The binder covers a patch of a bacterial single-stranded DNA-binding protein made up of several strands, a serine-bearing loop, a run of basic residues leading into a helix, and the N-terminus. It is an 81-residue helical minibinder that meets this surface with helices 1 and 3 and nearby loops.

Target sequence: MSLAKAIVTGTVYRNPEKRFTSSNIAIYSLTLNIGENDEILVRVISKRKALEGILDKVRQGDKILVGGRLQVATSKYLDGSDKRFYEIDASNVELIQSNGANPENITEIEVEQPSMSESSEVDDDEIPF

Starting binder sequence: SDDEITDEVDDEDLDAIDEGAELMFQGDKEGAKKVFAKTLAKFSSKKQKKAFFDLISADSLLKDFTDADFAEIEALAAALS

Predicted structure:
């Protein structure tokens, strides 16, 4: 039986990363914040060619819907202990809102980028993805 | 222009990877190998076979698969052709 399928919406935490296998298959990886008040980060991986078009256009701050197989993945902390995190192996991605859907965000983007303060502040522990 | 036998791994093949990953999660690694072998046997292109293994290796639930496991999958697929 399928263990879990999930459909989530969230805000793209940083621009998607794209890498290629030795067979020239594109693998997309991104971090999605599905929380509202609390930051709840999930990793999204896509191996499907059908999703490449939308994933090439998605940017940090966009709101997207992701559907797929929900799983727990493991990576290592610096001390060698295991770090567990949620991961969705995507079979569907939809753009809900392009960045700037919030009027204040649109206004702020129009003026200038917010410098570097937010990036240095929010990078807590070595997110492995 | 062609037989429509694509050089690519399609969504049906990725669904087979999902099926194998679910079997692996349930502790049925041998069942997962059989699913992968059945799918691999459908490929006539060396490029498709390599792409399929790369996609298995990219799956977080399948990272316990070793080179010996891939060799077994190839052997099972060869027995089906």
């Amino acid at each position: 039986m399928s263990l879990a399928k999930a459909i989530v919406t969230g805000t793209v935490y940083r621009n998607p990363e794209k890498r290629f296998t030795s067979s020239n298959i594109a693998i997309y990886s991104l971090t999605l914040n599905i929380g509202e008040n609390d930051e709840i980060l999930v990793r999204v991986i896509s191996k499907r060619k059908a999703l490449e078009g939308i994933l090439d256009k998605v940017r940090q701050g966009d709101k997207i819907l992701v559907g797929g197989r929900l799983q727990v993945a493991t990576s290592k902390y610096l001390d060698g202990s295991d770090k567990r995190f949620y991961e969705i192996d995507a079979s569907n991605v939809e753009l809900i809102q392009s960045n700037g859907a919030n009027p204040e965000n649109i206004t702020e983007i129009e003026v200038e980028q917010p410098s570097m303060s937010e990036s240095s502040e929010v990078d807590d522990d070595e997110i492995p993805f | 222009s062609d037989d429509e036998i694509t050089d690519e791994v399609d969504d049906e093949d990725l669904d087979a990877i999902d099926e194998g990953a679910e079997l692996m999660f349930q502790g049925d690694k041998e069942g997962a190998k059989k699913v992968f072998a059945k799918t691999l046997a459908k490929f006539s292109s060396k490029k498709q076979k390599k792409a399929f293994f790369d996609l298995i290796s990219a799956d977080s639930l399948l990272k316990d698969f070793t080179d010996a496991d891939f060799a077994e999958i190839e052997a099972l697929a060869a027995a089906l052709s």

Every verdict on binding here, like every structure, comes from computation rather than measurement. Replacements are always in the binder, and each set is made in, and compared with, the best design so far.

What happens with Ala21Lys, Asp54Ala and Ser60Glu? Ala21 in helix 1 grazes target Arg69, Asp54 in helix 3 hydrogen-bonds to target Thr21, Ser22 and Ser23, and loop residue Ser60 hydrogen-bonds to target Glu87.

Result: Computed binding goes down sharply, and the binder cannot be placed reliably. Alanine cannot make the side-chain hydrogen bonds, and Glu60 may repel target Glu87, but neither effect is isolated.

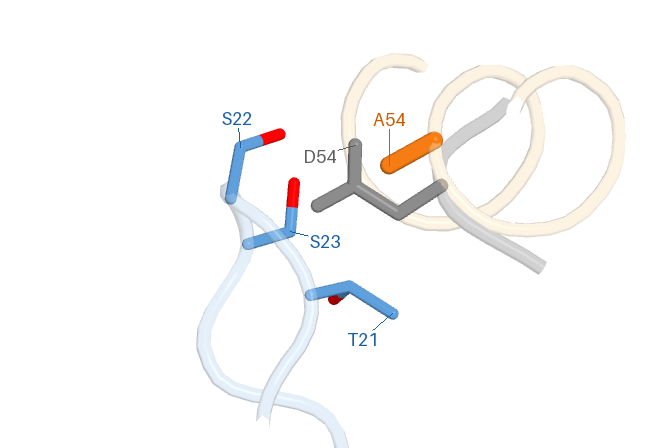
Asp54Ala beside target Thr21, Ser22 and Ser23, with the old side chain gray, the new one orange and target residues blue. Only one of the repeated predictions is pictured each time, with dashes for its possible hydrogen bonds; the description keeps to bonds found in a majority of the models.

What does Asp54Glu do alone? The aspartate rests against target Thr21 and hydrogen-bonds to it and the two following serines.

Result: This design scores above the start, and Glu54 is carried forward. The binder shifts, Glu54 hydrogen-bonds to target Ser23, and binder Asp11 gains contacts with target Arg48, Lys49 and Ala50. The longer side chain may let the whole binder settle more comfortably.

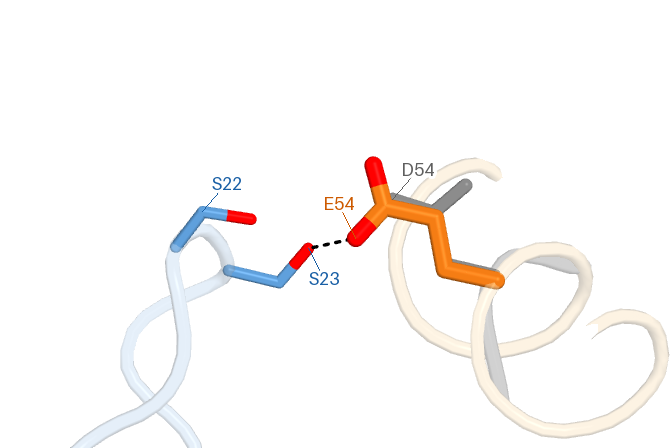
Asp54Glu near target Ser22 and Ser23, with the old binder laid onto the new pose.

How does Ala58Ile fare? This helix 3 alanine has no lasting contact with the target.

Result: Predicted affinity is about the same, and the replacement is set aside. Ile58 only brushes target Ile27 and Lys47, probably burying too little surface to matter alone.

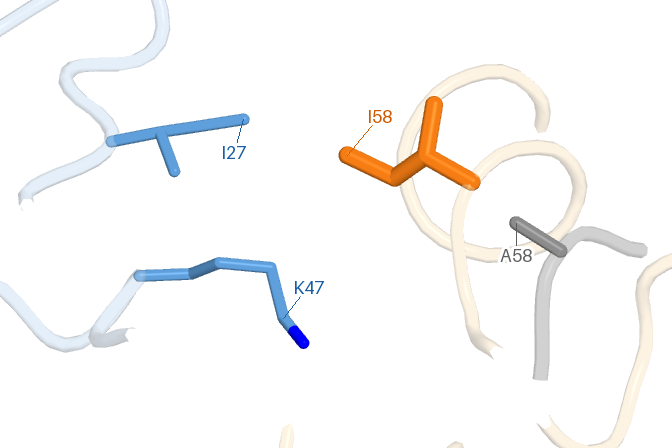
Ala58Ile beside target Ile27 and Lys47.

What about Ala21Lys, Thr39Val and Lys46Pro? Ala21 lies at the edge of target Arg69, while Thr39 in helix 2 and Lys46 in helix 3 are off the interface.

Result: Computed binding holds roughly level, so none is kept. In a shifted pose, Lys21 forms a salt bridge with target Asp89 and a hydrogen bond with target Gln71. Its closeness to the target's positive Lys47 and Arg69 may offset those gains.

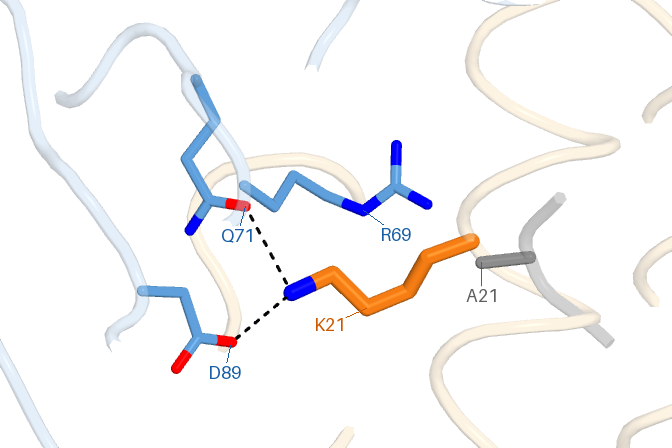
Ala21Lys among target Arg69, Gln71 and Asp89.

What follows from Asp11Glu, Lys46Pro and Ser60Asp? Asp11 in helix 1 lies against target Arg48 and Lys49 and hydrogen-bonds to the target backbone at Lys49 and Ala50. Lys46 makes no steady contact, and Ser60 skims target Gln71.

Result: The design scores far below the best so far, with no dependable pose. A short aspartate suits the exposed backbone amides at the start of a helix, and glutamate may overreach, though Asp60 could also be responsible.

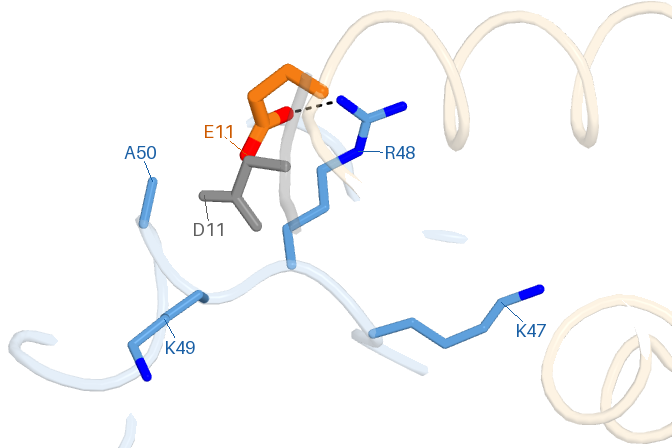
Asp11Glu beside target Lys47, Arg48, Lys49 and Ala50.

How do Val9Glu, Asp10Trp and Asp11Gln fare? Loop residues Val9 and Asp10 lightly touch target Lys49, while Asp11 holds the target backbone there.

Result: Predicted affinity is much lower, and the binder's placement is uncertain. Losing the charge at position 11 is one plausible cause, and the bulky tryptophan is another.

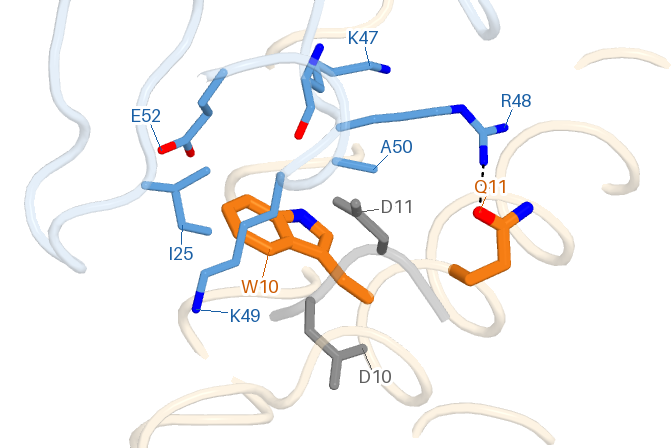
Asp11Gln and Asp10Trp near target Arg48, Lys49 and Ala50.

What is the effect of Asp15Trp, Asp18Tyr and Ser60His? Both helix 1 aspartates form salt bridges with target Arg48, and Ser60 just reaches target Gln71.

Result: The set is predicted to impair binding greatly, and no trustworthy pose emerges. The aromatic rings probably cannot replace the charge pairing with that arginine.

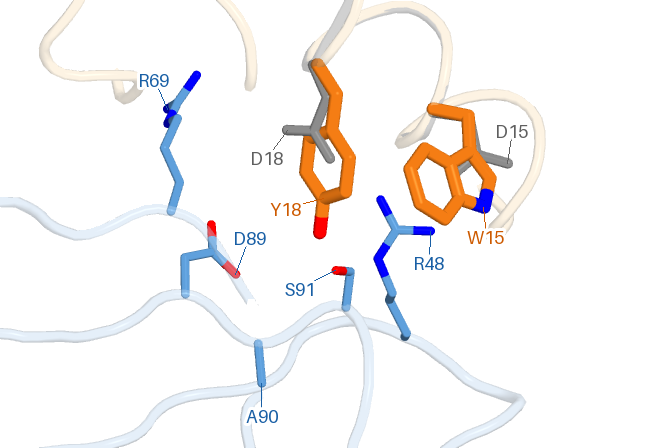
Asp18Tyr and Asp15Trp, laid onto the earlier design's pose, near target Arg48, Arg69 and Asp89.

What comes of Asp11Phe, Asp15Glu and Ala51Leu? Asp11 caps the target helix at Lys49 and Ala50, Asp15 pairs with target Arg48, and Ala51 in helix 3 rests on target Ile25.

Result: Computed binding goes down steeply, leaving the pose unresolved. A phenylalanine ring cannot make the capping hydrogen bonds, which may explain the fall, although leucine could also crowd target Ile25.

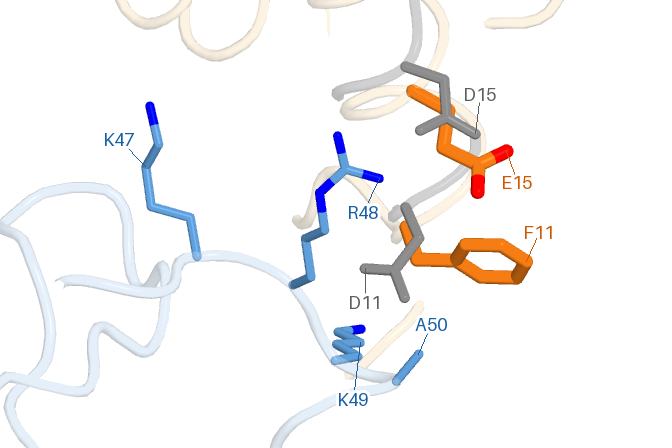
Asp11Phe and Asp15Glu beside target Lys47, Arg48, Lys49 and Ala50.

What happens with Asp10Leu, Met24His and Ala58Ile? Asp10 grazes target Lys49, while Met24 in helix 1 and Ala58 have no regular partner on the target.

Result: Computed binding goes up, and all three are carried forward. Leu10 and His24 make no steady contact, and Ile58 again brushes target Ile27 and Lys47. Binder Glu8, Glu22 and Glu54 gain packing against target Lys49, Leu3 and Thr21, respectively. The replaced residues' own contacts do not explain the gain.

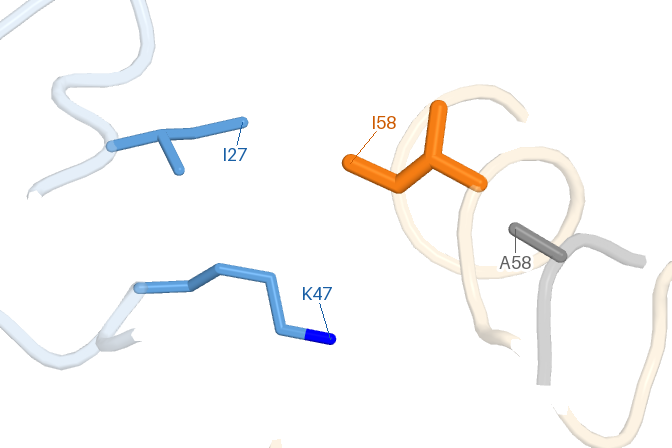
Ala58Ile next to target Ile27 and Lys47.

How do Asp2Glu, Glu54Ala and Lys63Ala fare? Loop residues Asp2 and Lys63 are off the interface. Glu54 now hydrogen-bonds to target Thr21, Ser22 and Ser23, including the backbone of both serines.

Result: Predicted affinity is far lower. Ala54 scarcely reaches target Thr21 and Ser23, and the other two positions remain unengaged. The lost hydrogen bonds at position 54 are the likeliest cause.

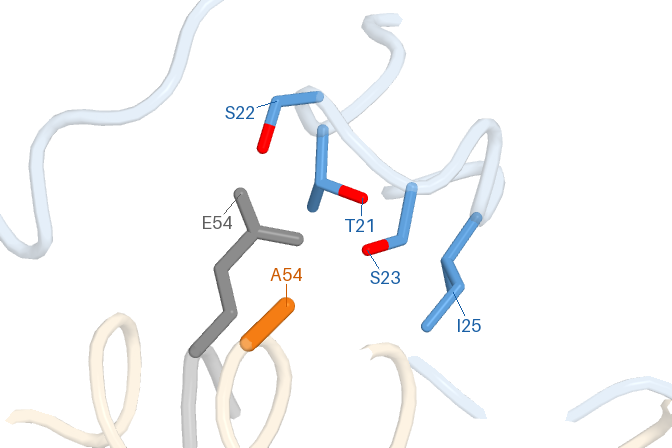
Glu54Ala beside target Thr21, Ser22, Ser23 and Ile25.

What about Ala21Lys, Ser44Pro and Asp67Glu? Ala21 skims target Arg69, while Ser44 in a loop and Asp67 in helix 4 have no lasting target contact.

Result: The design scores about level with the best so far and is not kept. Of the three, only Lys21 engages the target, again bonding to Gln71 and Asp89 near like charges. Binder Glu22 replaces Asp18 as a partner of target Arg69, and packing on target Leu3 is lost, so gains and losses may cancel.

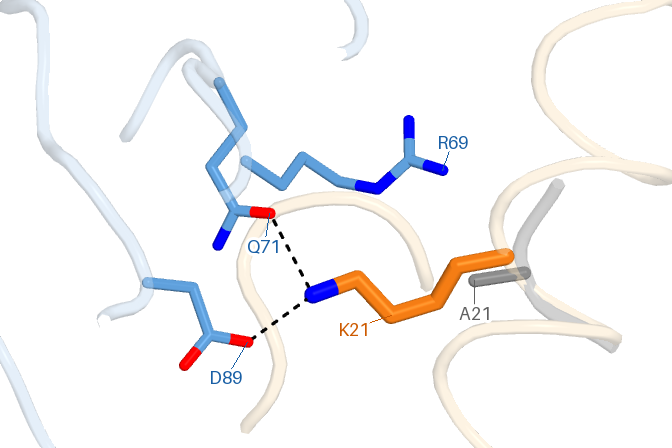
Ala21Lys near target Arg69, Gln71 and Asp89.

What follows from Leu55Val, Asp59Gln and Ser60Trp? Leu55 in helix 3 lies against target Ile25 and Lys47. In the next loop, Asp59 pairs with target Lys47 and Arg69, close to Asp89, while Ser60 touches target Gln71 and hydrogen-bonds to Glu87.

Result: Together they are predicted to impair binding severely, with no reliable placement. Reduced packing, lost salt bridges and a large ring in a serine's space could each contribute.

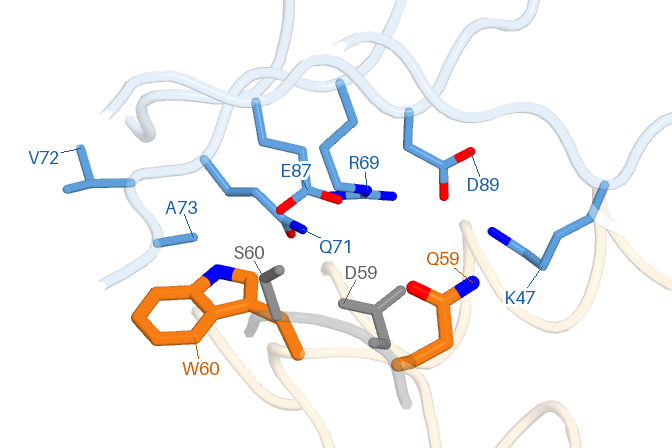
Ser60Trp and Asp59Gln near target Lys47, Arg69, Gln71 and Glu87.

What does Lys46Pro do alone? This lysine has no regular contact with the target.

Result: Computed binding is essentially unchanged, and the replacement is left out. Proline makes no lasting contact either, suggesting that this position matters little to the interface.

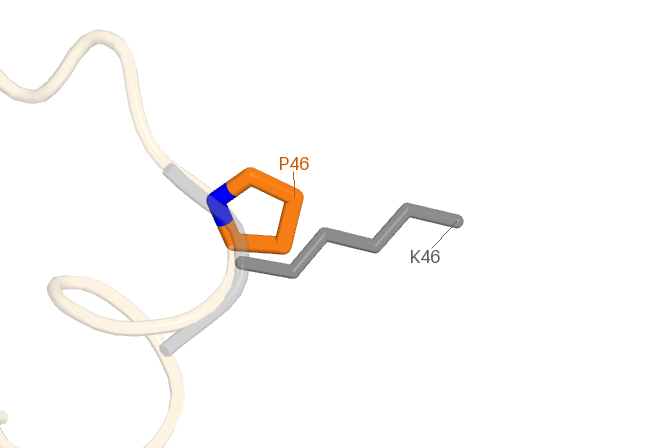
Lys46Pro, with no target residue near enough to be drawn.

What is the effect of Ala21Lys, Asp59Glu and Leu61Asn? All three positions meet target Arg69: Ala21 grazes it, loop residue Leu61 leans on it, and Asp59 forms salt bridges with it and target Lys47.

Result: This design scores far below the best so far. Glu59 pairs only with target Lys47, Asn61 merely skims target Gln71 and Val72, and Lys21 bonds to Gln71 without its Asp89 salt bridge. Binder Asp18 also loses Arg69, so leaving that arginine less well supported may be the cost.

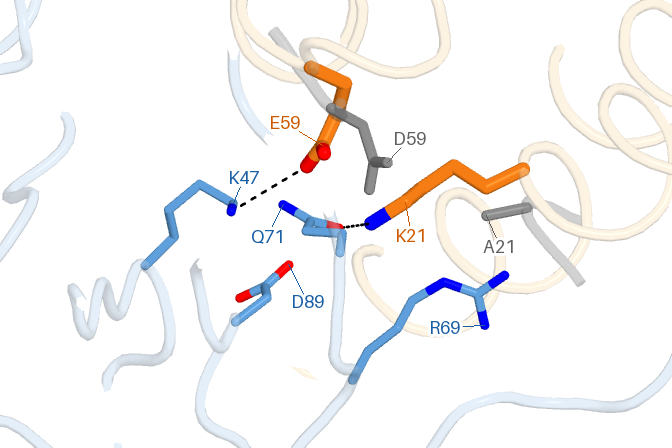
Asp59Glu and Ala21Lys among target Lys47, Arg69, Gln71 and Asp89.

What comes of Phe25Lys, Ala51Asp and Glu54Asp? Phe25 in helix 1 covers target Met1, Ser2 and Leu3, Ala51 lightly touches target Ser23 and Ile25, and Glu54 holds the target's serine loop.

Result: Predicted affinity stays about where it was, and none is kept. Lys25 only brushes target Ser2 and Leu70, but Asp54 retains several loop hydrogen bonds and Asp51 adds one to target Ser23. That addition may compensate, or the ring may contribute little.

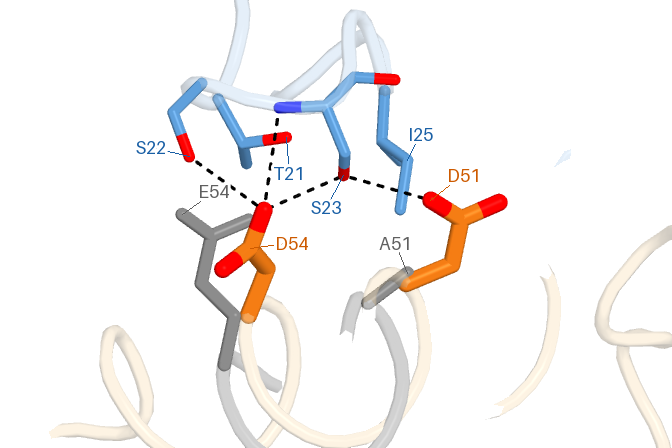
Glu54Asp and Ala51Asp beside target Thr21, Ser22, Ser23 and Ile25.

How do Asp11Tyr, Leu14Tyr and Phe25Thr fare? Asp11 caps the target helix, Leu14 in helix 1 rests on target Lys47 and Arg48, and Phe25 lies over the target's N-terminus.

Result: Computed binding goes down greatly, and the pose moves. Tyr14 adds a hydrogen bond to the backbone of target Lys47, and Thr25 still touches target Met1 and Leu3. Tyr11 lies against target Lys49 and Ala50 without bonding to their backbone, a likely cause given that every set replacing Asp11 scores poorly.

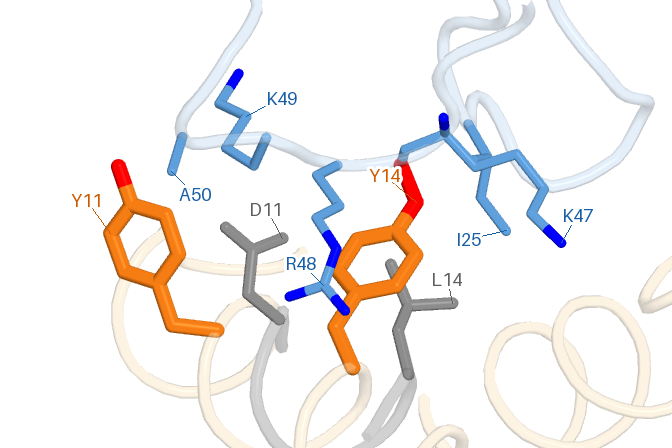
Asp11Tyr and Leu14Tyr near target Lys47, Arg48, Lys49 and Ala50.

What happens with Ala21Lys, Thr39Val and Asp67Glu? Ala21 just reaches target Arg69, and Thr39 and Asp67 are off the interface.

Result: The set is predicted to improve binding and is carried forward. Lys21 bonds to target Gln71 and Asp89, while Val39 and Glu67 stay unengaged. Binder Asp18 trades target Arg48 for Lys5, and binder Glu22 replaces Asp59 at target Arg69. Similar Lys21 contacts appear in designs that score level, so the contacts do not fully explain this gain.

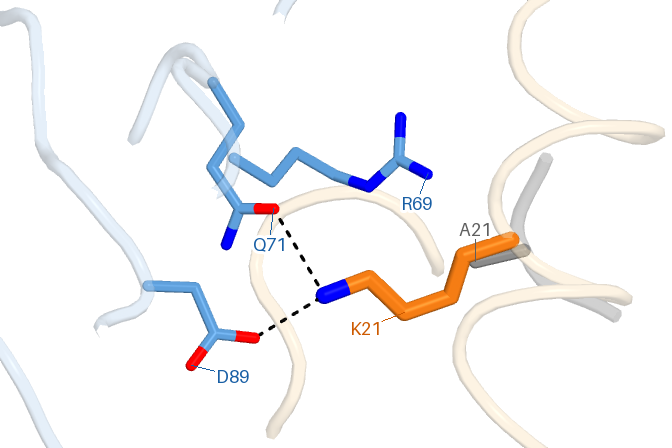
Ala21Lys beside target Arg69, Gln71 and Asp89.

This last design is the best overall. It carries Asp10Leu, Ala21Lys, Met24His, Thr39Val, Asp54Glu, Ala58Ile and Asp67Glu, scores far above the start, and has a confidently predicted interface.

Final binder sequence: SDDEITDEVLDEDLDAIDEGKELHFQGDKEGAKKVFAKVLAKFSSKKQKKAFFELISIDSLLKDFTEADFAEIEALAAALS

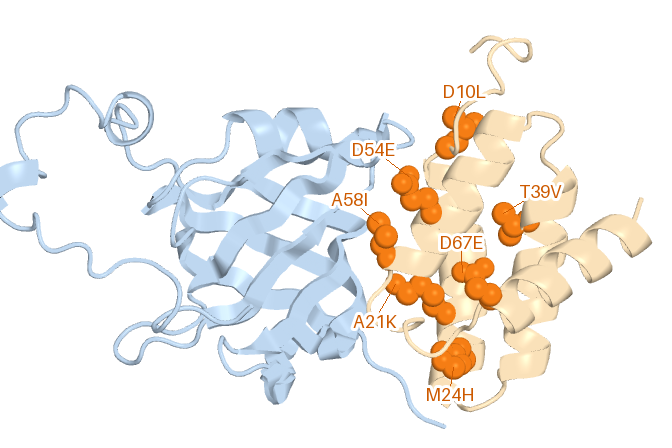
The final complex, with the target pale blue, the binder pale orange and side chains that differ from the start as orange spheres.

The predictions favor a largely acidic binder face with two hydrogen-bonding anchors: a short aspartate at position 11 for the backbone of target Lys49 and Ala50, and a carboxylate at 54, preferably glutamate, for target Thr21, Ser22 and Ser23. Acids at 8, 15, 18, 22 and 59 pair with the target's Lys5, Lys47, Arg48, Lys49 and Arg69. Leucines at 14 and 55 supply packing around target Lys47, and a small serine at 60 reaches target Glu87. Lysine at 21 can pair with target Asp89, though its value depends on the accompanying replacements, and Phe25 covers the target's N-terminus but appears replaceable.

The predictions argue against replacing Asp11, removing the carboxylate at 54, putting aromatic rings at 15 and 18, or disturbing binder residues 59 to 61. These warnings all come from combined replacements, so each position's share remains an inference.